# A minibinder against a Clostridiaceae DUF6438 protein

This site posed the problem of covering oily and aromatic side chains on the target's helices while also accommodating the lysines among them and the charged, polar loops nearby. The target was a DUF6438 domain-containing protein from Clostridiaceae, possibly a single domain of it. All structures and effects on binding described here were computed, not measured.

Target: MSGLIEKADIREITLERTMSYGRFPVYKIIFRNDGTAIYEGKDNVEKIGRYIGEIDKNDFNWLVELINKLNFLDLDDNYSLNESESASVITTVEYDGKRKRVANHAEAGPMELWTIEKVIDGIIFDIYWENEDEVGAE

Starting binder: MKTYEEKEKIKKKKFLKNLIKVLKILEDEDEIDYEEFSKQLKKAKKADKKLDDFRVKYFEKKKKKKK

The 67-residue binder met the target with two helices and their connecting loop. Its first helix lay against target W62, L66, K118, V119 and F125, and its loop passed target K69. Its second helix ran from target M111 and W114 toward R23 and the stretch from D43 to E46. Replacements below always refer to binder residues, and each candidate was built from and compared with the running best, initially the starting design.

## The connecting loop and its flanking helices

The E29H/I32A/L41I variant was dropped, as it was predicted to bind worse. In the loop, H29 only grazed target K69, as E29 had, while A32 lost the isoleucine's packing against that lysine. On the second helix, I41 still met target M111 and W114. The lost cover on K69 was a plausible cost, though the three replacements were not separated.

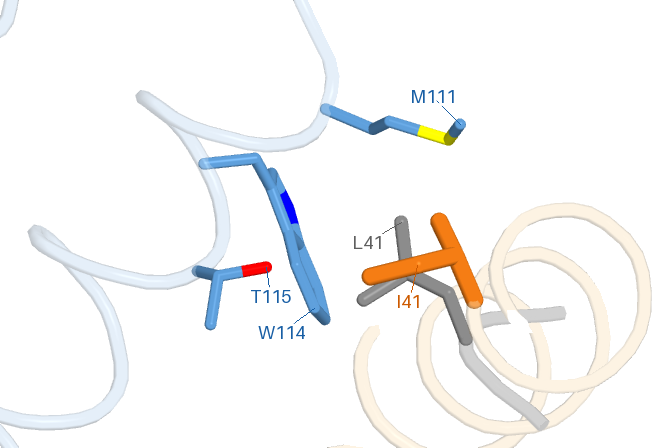
L41I beside target M111, W114 and T115, with the old side chain gray, the new one orange and target residues blue. Only one of the repeated predictions is pictured each time, with dashes for its possible hydrogen bonds; a bond that most other predictions lack is treated as absent in the text.

With K57D, the binder was predicted to grip the target far worse. K57, on the second helix, had made no lasting contact with the target, and the variant could not be placed reliably. The contacts did not explain why this charge reversal cost so much.

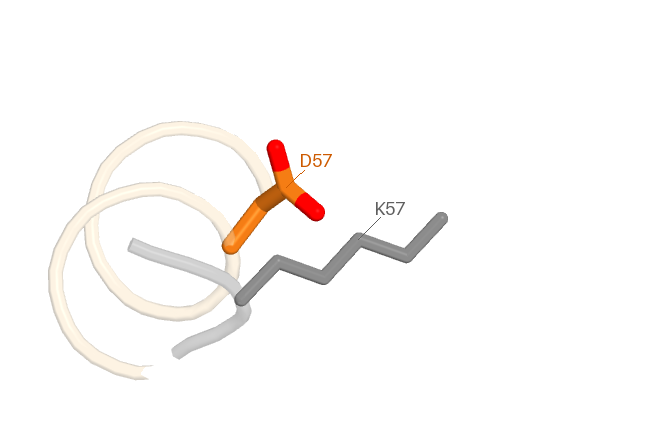
K57D, with no target residue near enough to be drawn.

For the L23F/K63M variant, the interface was expected to bind far worse. L23 on the first helix had nestled against target W62, L66 and V119, while K63 on the second had formed a salt bridge with target D43 and a hydrogen bond to N44. No dependable binding arrangement emerged. Phenylalanine may have fitted the leucine's space poorly, and methionine could supply neither of the lysine's polar interactions.

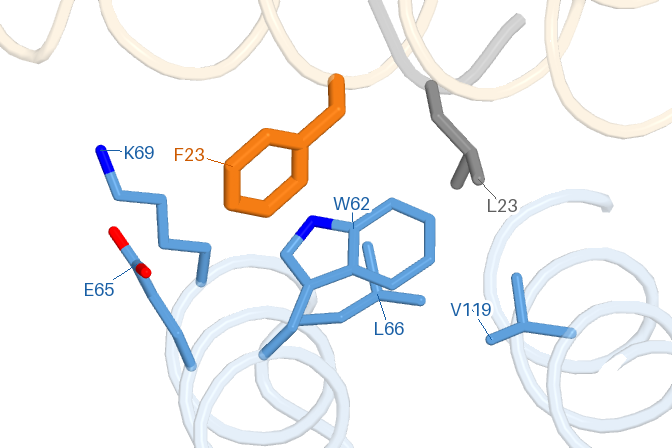
L23F near target W62, E65, L66, K69 and V119.

F15S/E60L was predicted to be a large impairment. The F15 ring on the first helix had rested on target K118 and F125, whereas E60 on the second had only brushed target R23. The variant's position on the target was uncertain. Shrinking a ring to a small polar serine may have removed useful cover, but the loss of the acid could also have contributed.

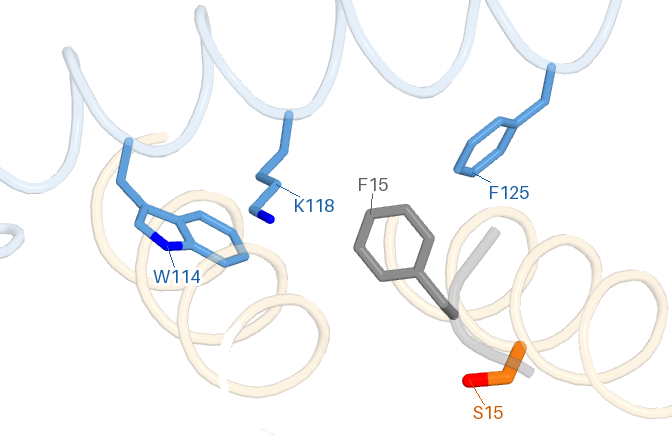
F15S near target W114, K118 and F125, with the variant laid onto the earlier design's pose.

L26M was predicted to make the binder much looser than the running best. At the end of the first helix, L26 had leaned on target L70 and made a backbone hydrogen bond to K69. The methionine variant had no trustworthy placement. Since both residues are hydrophobic, the result suggested that leucine's compact, branched shape mattered here.

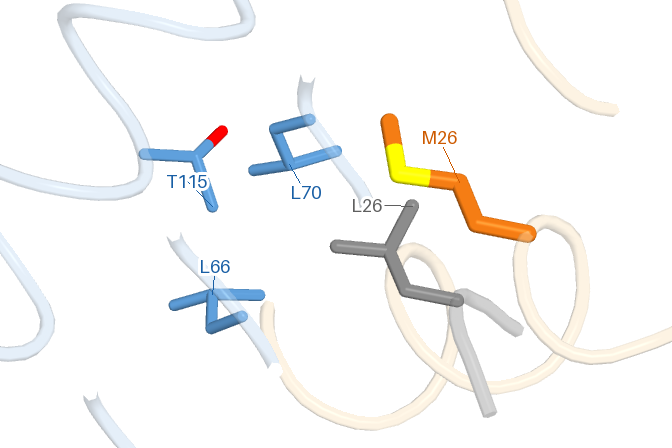
L26M near target L66, L70 and T115.

## Across the helical face and the adjoining loops

After E29L/F59N, the binder was expected to bind much more loosely. Where E29 had skimmed target K69, L29 made a backbone hydrogen bond to it and lay against W62, E65 and L66. On the second helix, F59 had covered target N44, V45 and E46, but N59 sat by G22 and R23 instead.

The whole binder had shifted. Its K45 gained target M111 and its D48 hydrogen-bonded to W114, but its K12, L19 and L23 lost target F125, V119 and W62 respectively. Binder D52 also came close to the like-charged target E107. The new contacts apparently did not repay the disruption.

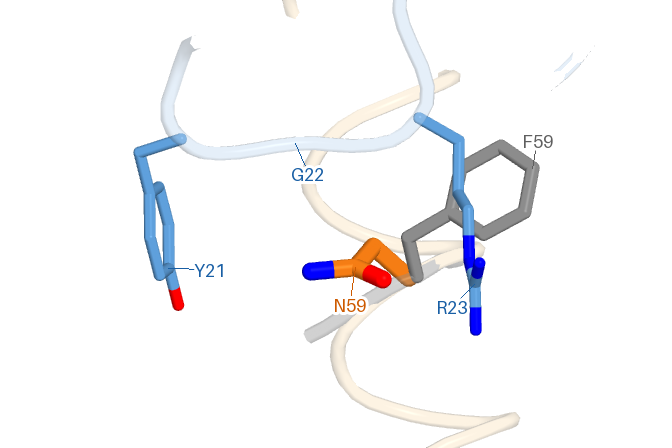
F59N near target Y21, G22 and R23, with the old binder laid onto the new pose.

The L19F/L23Y/F37W variant was discarded, with far worse predicted binding. On the first helix, F19 added target W114 and T115 to the leucine's partners, K118 and V119. Y23 lay against and hydrogen-bonded to target W62 but gave up L66 and V119. On the second helix, W37 kept target M111, E112 and T115 and added L70, while neighboring S38 lost M111. Three enlargements together may have overfilled the interface, although none could be blamed individually.

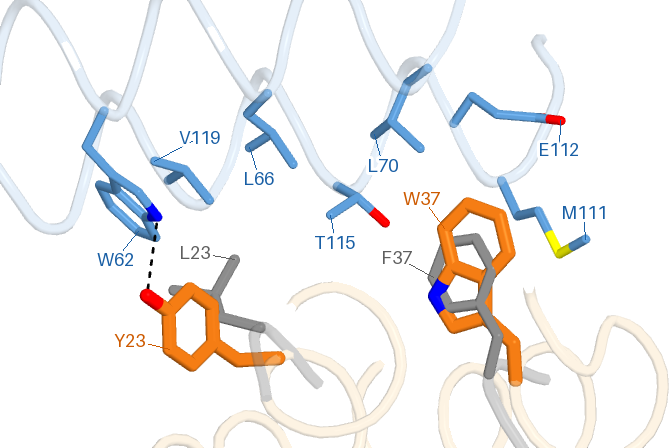
F37W and L23Y among target W62, L66, L70, M111, E112, T115 and V119.

With K12R/V56A, the binder was expected to grip the target better, and this became the running best. R12 on the first helix stayed against target F125, and A56 on the second stayed against target R23. Binder D53 gained a salt bridge with R23. Arginine's flat charged group can suit an aromatic neighbor, and alanine may have given R23 more room, but either replacement could have supplied the benefit.

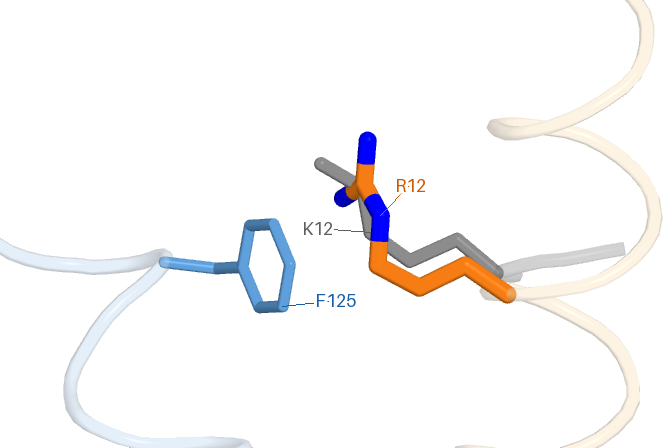
K12R beside target F125.

## The first helix against the target's tryptophans

For the L23F variant, the modelled interface bound far worse. F23 retained target L66 and V119 but lost W62. Elsewhere, binder F15 came off target W114, S38 came off M111, and the bridge from D53 to R23 disappeared. Made alone, this replacement suggested that a rigid ring in the leucine's place disturbed the seating of both helices.

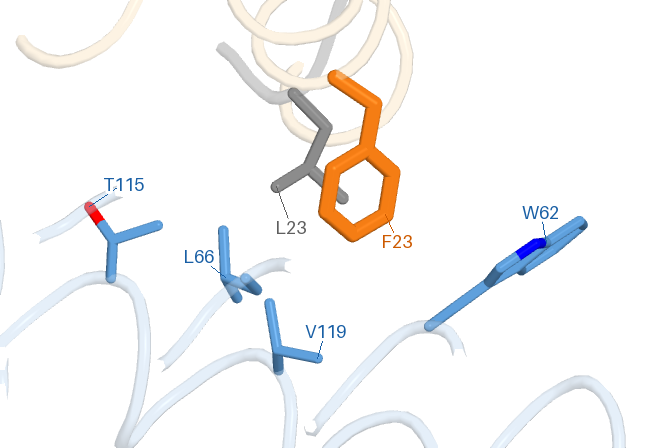
L23F among target W62, L66, T115 and V119.

L23Y was a predicted impairment. Tyrosine kept target W62 and L66 and added a hydrogen bond to W62, but it lost V119, and binder F15 again left target W114. The hydrogen bond may have softened the penalty relative to phenylalanine, yet neither ring matched leucine.

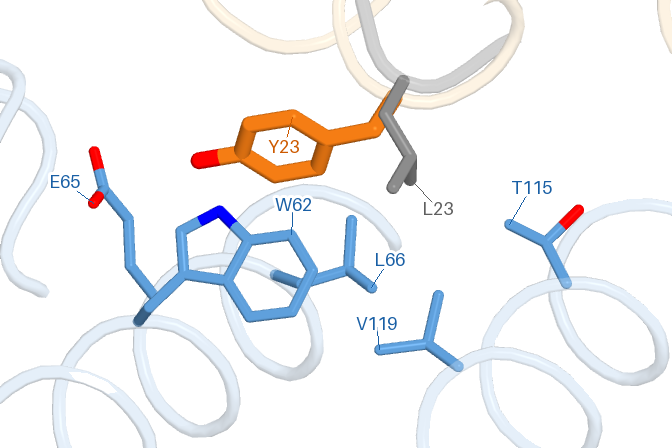
L23Y among target W62, E65, L66, T115 and V119.

F15L/D53N was expected to make the binder much looser than the running best. F15 had by then been resting on target W114 and K118, and L15 kept neither. N53 traded the salt bridge with target R23 for a hydrogen bond. Binder E27 gained a backbone hydrogen bond to target K69, but binder I32, Y34 and F37 lost target K69, M111 and E112 respectively. The damage thus seemed to spread well beyond the two replaced positions.

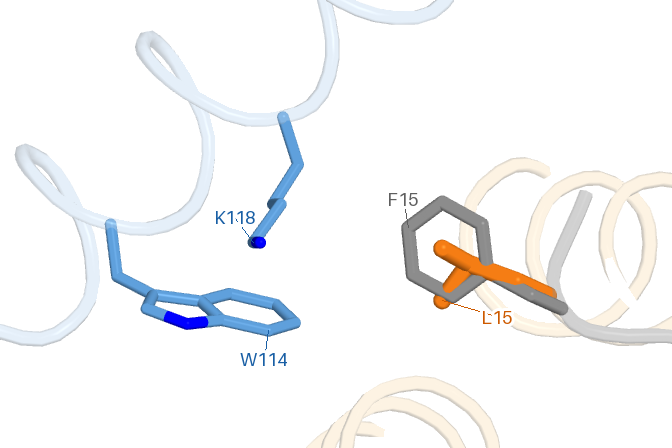
F15L near target W114 and K118.

After E27M, the binder was predicted to bind tighter, and the replacement was carried forward. E27, at the end of the first helix, had hardly reached target K69, whereas M27 settled against W62, E65 and L66. A flexible nonpolar chain probably extended the hydrophobic patch beside binder L23, and removing an acid near target E65 may also have helped.

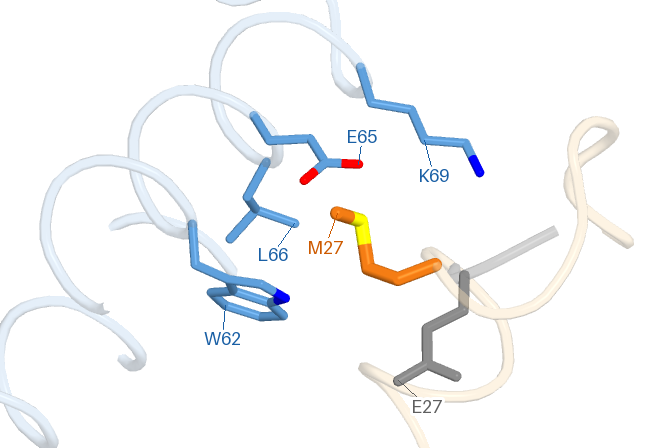
E27M near target W62, E65, L66 and K69.

## The charged surfaces around R23 and K118

The D53E/K57D variant brought no predicted gain or loss and was not kept. In the running best, neither position held a steady contact, as the D53 bridge had not persisted. E53 just reached target R23 and D57 formed a salt bridge with it, while binder Y34 lost target M111. K57D had been very costly in the starting design, so its effect evidently depended on the surrounding sequence.

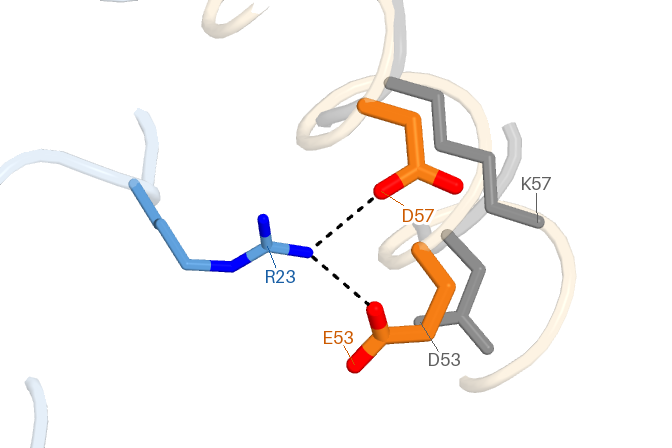
K57D and D53E near target R23.

With A56E, the binder was predicted to grip the target worse. Alanine had sat against target R23, but glutamate only brushed R23 and F24 and formed no salt bridge. Close packing by a small side chain appeared to matter more here than an opposite charge.

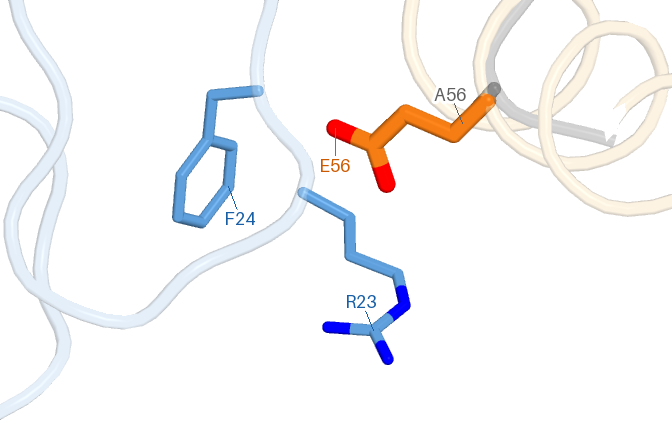
A56E near target R23 and F24.

For the D30E/L41K/D52E variant, computed binding was far worse. In the loop, E30 lost the aspartate's faint contact with target K69. On the second helix, E52 preserved the salt bridge with target K118 and added packing on F24, while K41 still lay against M111 and W114. Binder Y34 lost target M111. Placing a charge on that nonpolar patch was a plausible cause, although L41K was not tried alone.

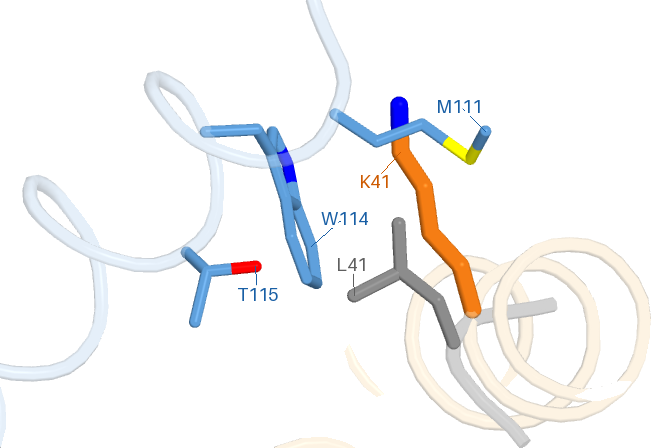
L41K beside target M111, W114 and T115.

L19F/D52Q/F59I was a predicted improvement and became the running best. F19 again spread across target W114, T115, K118 and V119. Q52 gave up the salt bridge and made only glancing contact with K118, while I59 kept the phenylalanine's partners, target N44, V45 and E46. Binder Y4 lost target E46, and F15 left W114 and K118. F19 may have taken over the covering role of F15, but the gain belonged to the set. It also showed that the earlier loss with L19F/L23Y/F37W had not ruled out a ring at position 19.

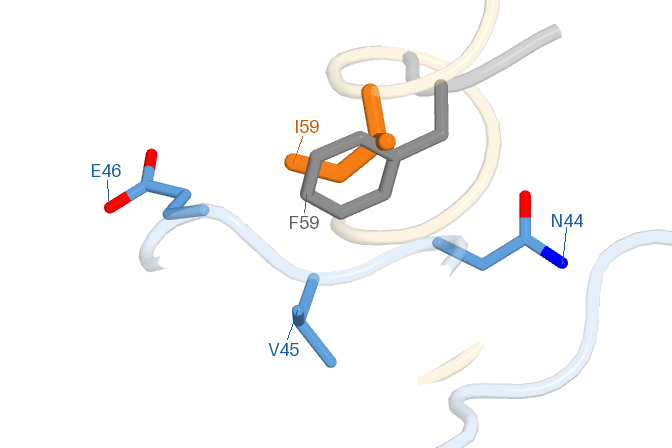
F59I against target N44, V45 and E46.

## What the target asks of a binder

That candidate was the best overall, carrying K12R, L19F, E27M, D52Q, V56A and F59I. It was predicted to bind far better than the start, with a confidently modelled interface.

Final binder: MKTYEEKEKIKRKKFLKNFIKVLKILMDEDEIDYEEFSKQLKKAKKADKKLQDFRAKYIEKKKKKKK

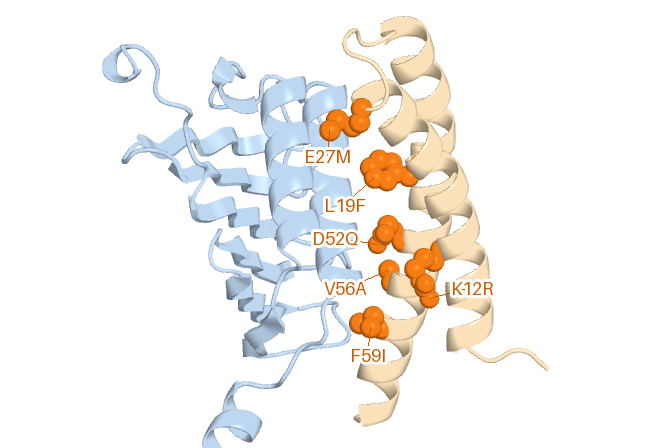
The final complex, with the target pale blue, the binder pale orange and side chains that differ from the start as orange spheres.

The predictions favored nonpolar side chains closely fitted to the target's helices. The clearest evidence, from single replacements, supported leucine at binder 23 against target W62 and V119, leucine at 26 against L70, and methionine at 27 over W62, E65 and L66. With less individual support, the best design used binder F19 across target W114 to V119, F37 and L41 around M111, I32 against K69, and R12 on F125.

Near the target's loops, the predictions favored a small residue at binder 56 beside R23 and a hydrophobic one at 59 over N44 to E46. Salt bridges joined binder D48, E60 and K63 to target K118, R23 and D43 respectively, though an added bridge did not guarantee a gain.

The replacements to avoid were rings at binder 23, methionine at 26, glutamate at 56 and, in the starting sequence, K57D. Shrinking F15 or I32, changing L41 or K63, and making 59 polar also accompanied predicted losses, but only in combination with other replacements.